# Mutating a minibinder against a nucleotidase

Target nucleotidase: MNLYNPLKIALDIDDTILDFWKAYKEKFPNSVDPISVTKNVRKLRKDREFWEDLEVLERPNFEPHIYSTKRINSKQFTINCLRKHNLPIKPIYQMYYQHGNKADMIRGRCDVLVDDSLINVVKAINSGLPALIIDRPHNQTDEPLFRIYSLDIDEIIFAYKLELETLGWN

Starting minibinder: MSEILKEAMREIREHAKKLPPSDDKGHFKKANEIIKEMKEAGASEEEIEGFKDYVDKVHYEMNKKFLEQVRENGKNQ

Predicted complex (target, then binder):
């Protein structure tokens, strides 16, 4: 179904549209603490099959303006996985080495970031970029974030407008 | 653990203490400078990878402090 989308959305990849966590736990079932995850992701950086065989976690009903990712692997692995699943092929803005704030790469290009990562969303908002957190088991918080429960364009537009109004950014 | 790696870990930790927790660019810029110095001093690839693991650990701690500061600022509103 073709839905009207007035927003330039920067869309996260891992644990937003692709099920990184399921594939990770299958490969490293006893190494789930954040520091071990970071070390093991660096070990996986050249593992083509791991990244290209990720399953779809949730399919958006819209086309993003760009993808925003902190992956440290080849962009070709990401492109190949998106093609395998018939997901939209859009520009990939990739921050190597788990750097900082996604807003630094996407400010002025997108209206809103959609991301599963608490730290990514909070950093973006703190630097003046609207950002929505997609509900996942690992990102429950008392933080007053603007949460969406699906990658549905109507829900995203509503949450985005509420965020702008609440924060006085309109 | 080699003296090159020990000194690198000390340098990045001490630099990070002086940074605001939000200053990711400062942290990784310093890390890249240290990696260059390690290579010039003859560090092995294993030593450099071990340093990168430590840089990521320090960054994780910085991110926790950042979140704590954001939460405290929200409570004061």

All structures and binding outcomes described here are computed predictions, and none was measured.

1. Binder Leu67 to Val gave a far poorer predicted binder. From its place in the third helix, the leucine had rested against the target's Ile119 and Val122, and the mutant could not be placed on the target with confidence. Valine is also hydrophobic, but it is shorter and less suited to a helix, so it may have failed to reach this patch. The starting design remained the parent.

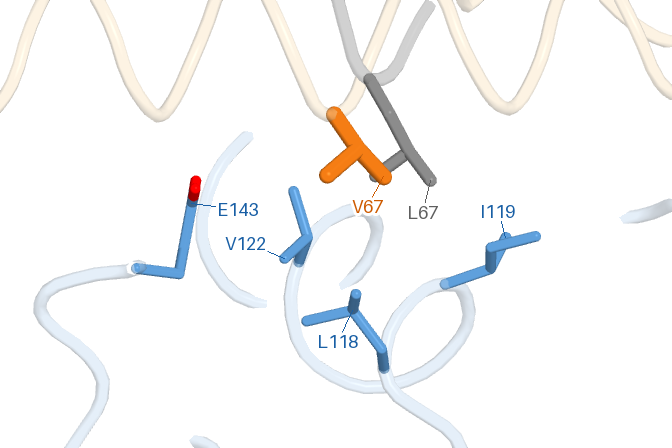
Binder Leu67 to Val near target Leu118, Ile119, Val122 and Glu143, with the old side chain in gray, the new one in orange and target residues in blue. Each close-up shows one of several predicted models, with close polar atoms joined by dashes; some don't hold up in repeat predictions, and the text doesn't count them.

2. Binder Asp24 to Asn, Phe28 to Met and Lys57 to His together reduced predicted binding sharply. In the parent's second helix, Asp24 lay against target Gly100 and formed a salt bridge with Lys123, while Phe28 touched target Gln98 and His99. Lys57, in the third helix, leaned on target Ile35. No reliable pose emerged for the mutant. Losing the negative charge, the aromatic ring or the long lysine chain could each have mattered, and none of the mutations was kept.

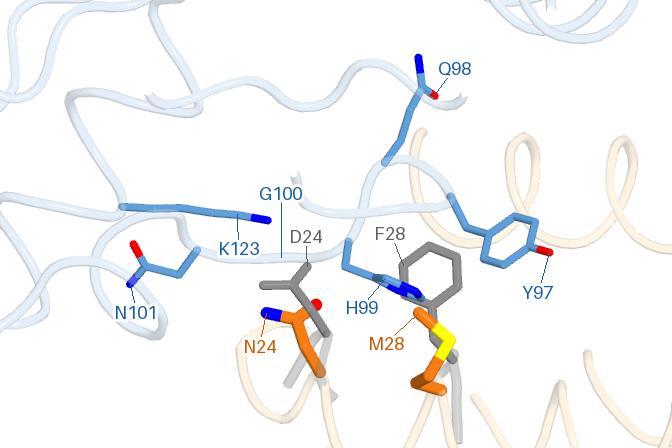
Binder Asp24 to Asn and Phe28 to Met, overlaid on the parent's pose near target Gln98, His99, Gly100 and Lys123.

3. Combining binder Asp24 to Asn with Phe28 to Thr and Glu49 to Tyr produced a much poorer predicted binder, whose position on the target was uncertain. Besides shrinking residue 28, these mutations removed the charges that had paired Asp24 with target Lys123 and third-helix Glu49 with target Arg42. Asp24 to Asn was a suspect because the previous mutant shared it, but both had also lost Phe28. The parent was retained.

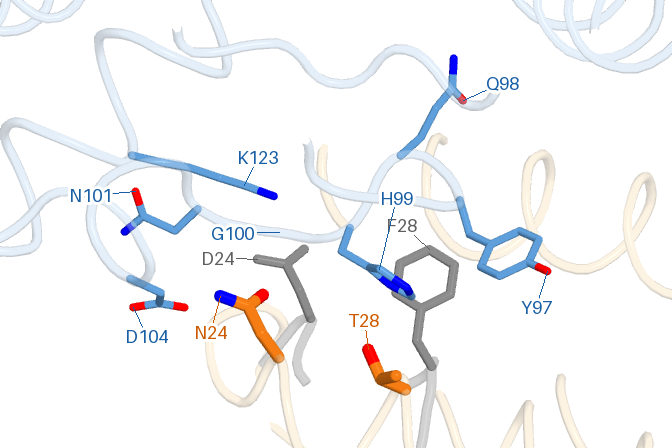
Binder Asp24 to Asn and Phe28 to Thr, overlaid on the parent's pose near target Gln98, His99, Gly100 and Lys123.

4. Binder Lys75 to Tyr improved predicted binding. The lysine, in the loop after the third helix, had made no lasting contact. The tyrosine settled against the target's Val122, Ile125 and Asn126 and hydrogen-bonded to the backbone of Pro144. A ring tipped with a hydroxyl plausibly suited this site, where nonpolar side chains lie beside an available backbone group. Elsewhere, binder Asp53 gained a salt bridge with target Lys39, and the backbone of binder Asn76 gained a hydrogen bond to target Asn126. This mutant became the parent.

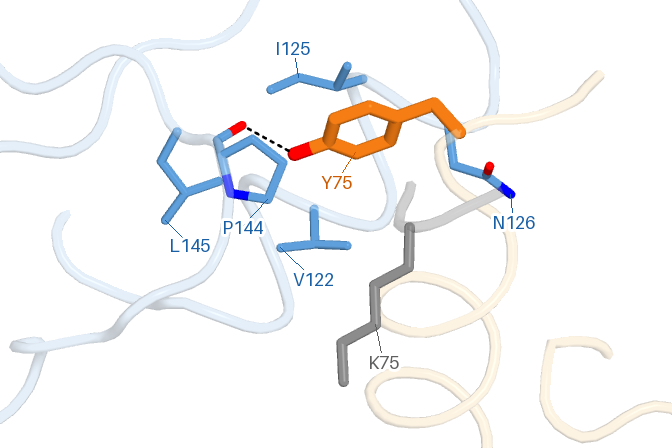
Binder Lys75 to Tyr near target Val122, Ile125, Asn126 and Pro144, with the earlier binder overlaid on the new pose.

5. With binder Val70 to Phe, in the third helix, predicted binding was greatly reduced. The valine had sat against target Val122, and the phenylalanine kept that contact while also reaching Glu143. However, binder Tyr75 came away from target Val122 and Asn126, and binder Asn76 lost its backbone hydrogen bond. The bulky ring probably crowded the neighboring loop, costing more than it added, and it was not kept.

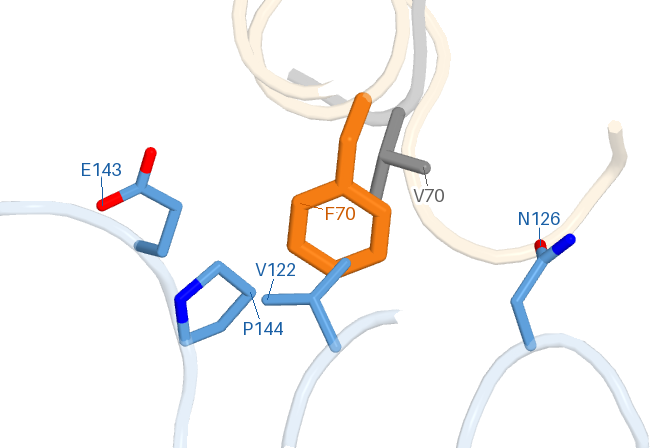
Binder Val70 to Phe beside target Val122, Asn126, Glu143 and Pro144.

6. The single mutation of binder Asp24 to Gln made a far poorer predicted binder, with no dependable bound arrangement. Glutamine is longer and neutral, so it could not reproduce the salt bridge with target Lys123 and may have fitted less well against Gly100. This isolated position 24 as sensitive, although it did not separate charge from length. The aspartate stayed.

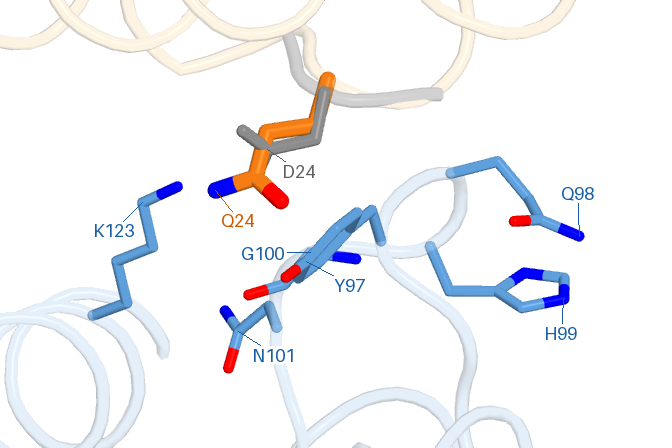
Binder Asp24 to Gln, overlaid on the parent's pose near target His99, Gly100, Asn101 and Lys123.

7. Binder Lys25 to Asp, Phe66 to Tyr and Gly74 to His were made together, and predicted binding was strongly reduced. In the parent, second-helix Lys25 only grazed target His99 and Asp104, and loop residue Gly74 only grazed target Asn126. Phe66, in the third helix, nestled among target Ile119, Val122, Lys123 and Asn126. With no trustworthy pose for the mutant, the possible causes included repulsion from Asp104, an ill-fitting hydroxyl at position 66 and lost flexibility in the loop. All were discarded with the mutant.

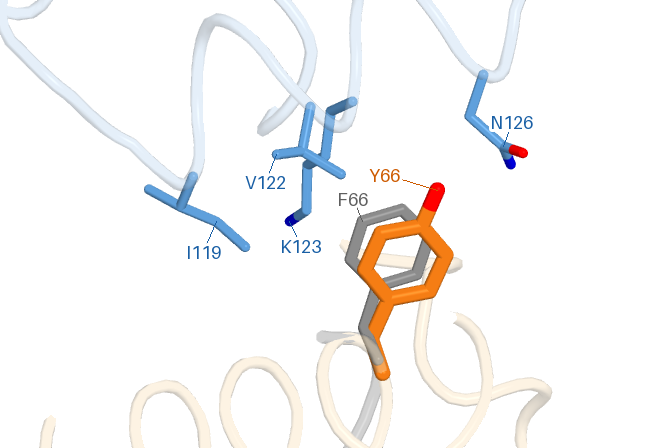
Binder Phe66 to Tyr, overlaid on the parent's pose among target Ile119, Val122, Lys123 and Asn126.

8. A mutant carrying binder Phe28 to Tyr, Tyr60 to Asp and Tyr75 to His was a much poorer predicted binder and could not be positioned reliably. In the parent, Phe28 met target Tyr97 and Gln98, third-helix Tyr60 covered target Pro34 and Ile35, and Tyr75 spanned the surface from target Val122 to Pro144. Aspartate would be a poor partner for proline and isoleucine, and histidine lacks tyrosine's reach, but no single mutation could be blamed. The parent was kept.

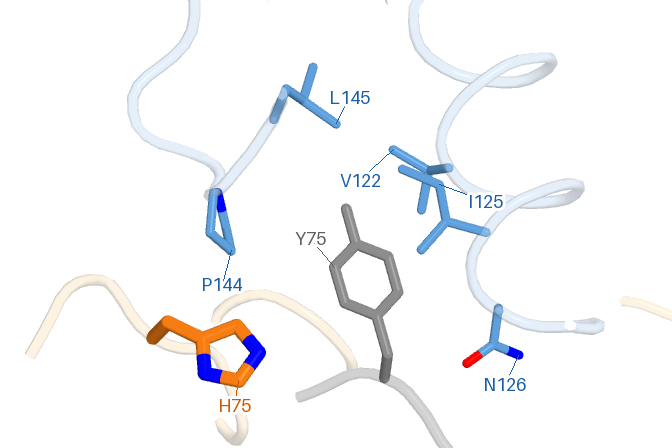
Binder Tyr75 to His, overlaid on the parent's pose near target Val122, Ile125, Asn126 and Pro144.

9. Binder Ser22 to Asp, Gln69 to His and Asn76 to Lys yielded a better predicted binder. Loop residue 22, previously without a stable contact, now brushed target Asn126, while residue 69 in the third helix had no consistent partner before or after. Lys76 preserved the backbone hydrogen bond to target Asn126 and also lay against that residue. The longer side chain may have helped, though the gain could be credited only to the set. All three mutations passed into the new parent.

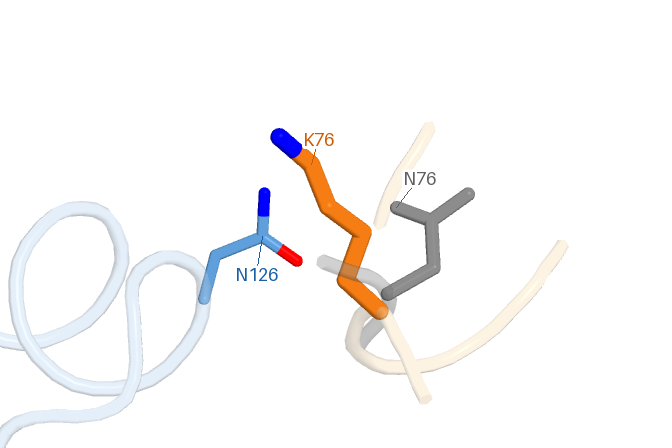
Binder Asn76 to Lys beside target Asn126.

10. Binder Val70 to Ala reduced predicted binding by a wide margin. Alanine hardly reached target Val122, and binder Tyr75 shifted to touch and hydrogen-bond with target Glu143, giving up Ile125, Asn126 and its bond to the Pro144 backbone. Both a larger and a smaller residue at position 70 had now disturbed Tyr75, suggesting that valine's size helped seat the loop. The valine was retained.

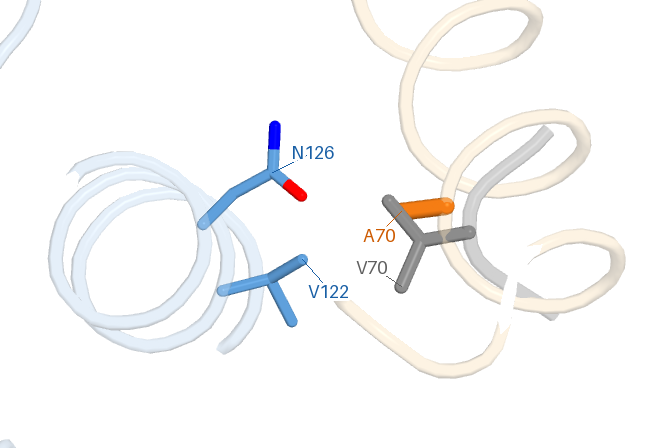
Binder Val70 to Ala beside target Val122 and Asn126.

11. Reversing a charge in the third helix, binder Asp56 to Arg, left a far poorer predicted binder. The aspartate had touched target Thr38 and joined binder Glu49 and Asp53 in pairing with target Arg42. An arginine here would be expected to repel Arg42, which may explain why no convincing complex was found. The mutation was dropped.

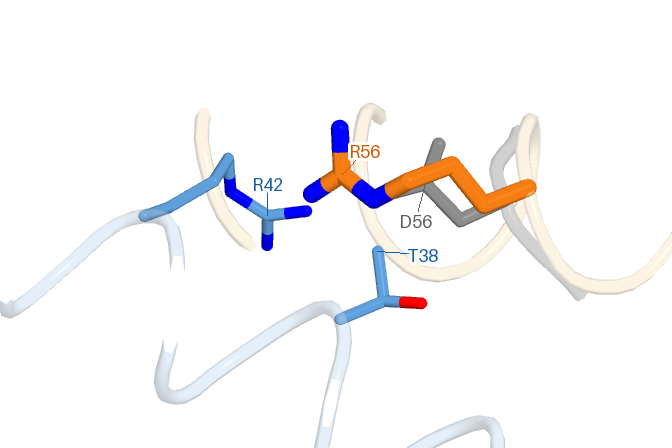
Binder Asp56 to Arg, overlaid on the parent's pose near target Thr38 and Arg42.

12. When binder Asp24 to Lys, Glu49 to Met and Tyr75 to Phe were combined, predicted binding was severely reduced and the pose became uncertain. The mutations put a positive charge opposite target Lys123, removed an acid that had paired with target Arg42, and deleted the hydroxyl near the target's Pro144 backbone. Given the result for Asp24 to Gln, the change at position 24 might have been enough alone, but the others could have contributed. The parent stood.

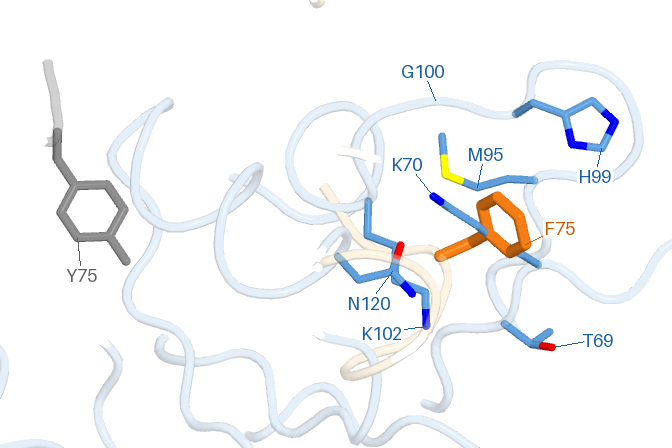
Binder Tyr75 to Phe, overlaid on the parent's pose, with target Thr69, Lys70, Met95, His99, Gly100, Lys102 and Asn120 drawn.

13. Binder Asn63 to Asp left predicted binding essentially unchanged. This third-helix residue still rested on target Ile119, and its hydrogen bond to target Lys123 became a salt bridge. The side chains have nearly the same shape, and the extra charge may have added little because binder Asp24 already paired with that lysine. The parent kept its asparagine.

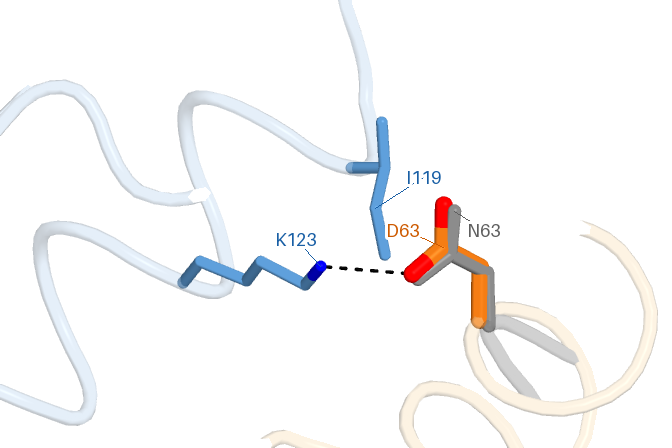
Binder Asn63 to Asp beside target Ile119 and Lys123.

14. After binder Glu47 to Asp, predicted binding was about the same. Neither side chain engaged the target consistently from this spot early in the third helix, so shortening it while keeping its charge presumably altered little at the interface. The mutation was not carried forward.

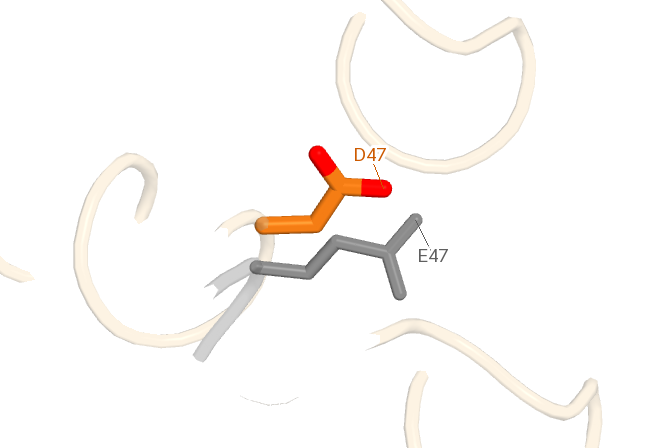
Binder Glu47 to Asp, with no target residue close enough to be drawn.

15. Binder Lys52 to Phe, Tyr75 to Phe and Lys76 to Gln resulted in a poorer predicted binder. In the third helix, Phe52 lay against target Arg42, which the lysine had only skimmed. Phe75 still met target Val122, Ile125 and Asn126, but lost both the contact and the hydrogen bond with Pro144. Gln76 kept the backbone bond to target Asn126 but no longer pressed against it. The losses in the loop probably outweighed any gain at position 52, though the effects were not separated, and the parent was retained.

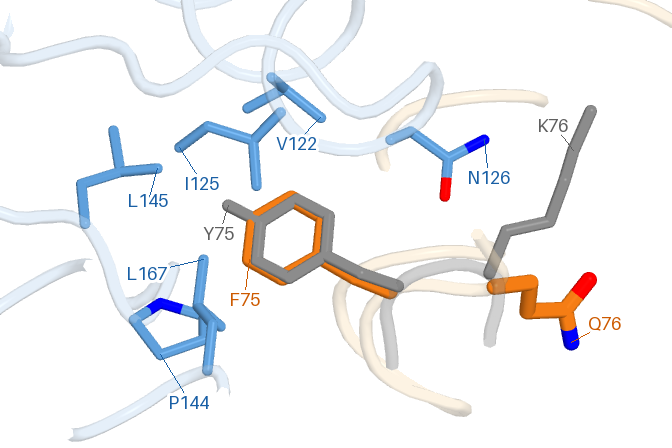
Binder Tyr75 to Phe and Lys76 to Gln near target Val122, Ile125, Asn126 and Pro144.

The best design overall was mutant 9, a far better predicted binder than the starting design. It carried Ser22 to Asp, Gln69 to His, Lys75 to Tyr and Asn76 to Lys.

Final minibinder: MSEILKEAMREIREHAKKLPPDDDKGHFKKANEIIKEMKEAGASEEEIEGFKDYVDKVHYEMNKKFLEHVRENGYKQ

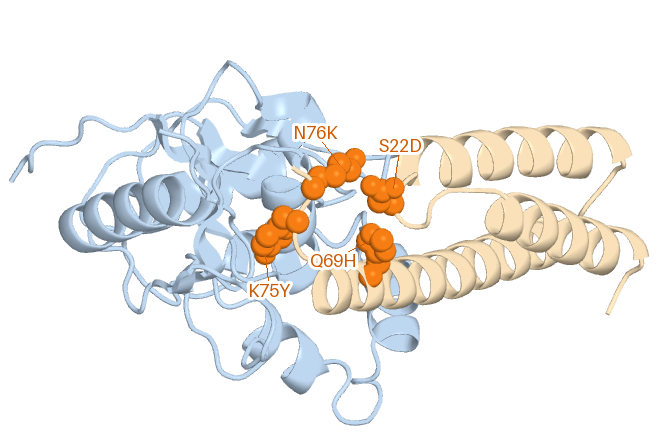
The whole final complex, with the target in pale blue, the binder in pale orange and the side chains that differ from the start as orange spheres.

Against this target, the predictions favor closely fitted hydrophobic side chains over the helix bearing Ile119 and Val122. In the binder, these were Phe66, a leucine rather than a valine at 67, and a valine at 70, where both phenylalanine and alanine were costly. They also favor a tyrosine at binder position 75, whose ring can cover target Val122, Ile125 and Asn126 while its hydroxyl reaches the Pro144 backbone. Lysine at 76 may extend this contact, although positions 66 and 76 were changed only alongside others.

Around that patch, the predictions favor binder aspartates at 24 and 56, facing target Lys123 and Arg42, and accept either asparagine or aspartate at 63. With less direct support, they favor acids at binder positions 49 and 53, also near Arg42, and aromatic rings at 28 and 60, against target Gln98 and Pro34 respectively. They argue against neutralizing or reversing the interface acids, resizing the side chains at 67 and 70, or adding a contact that displaces Tyr75.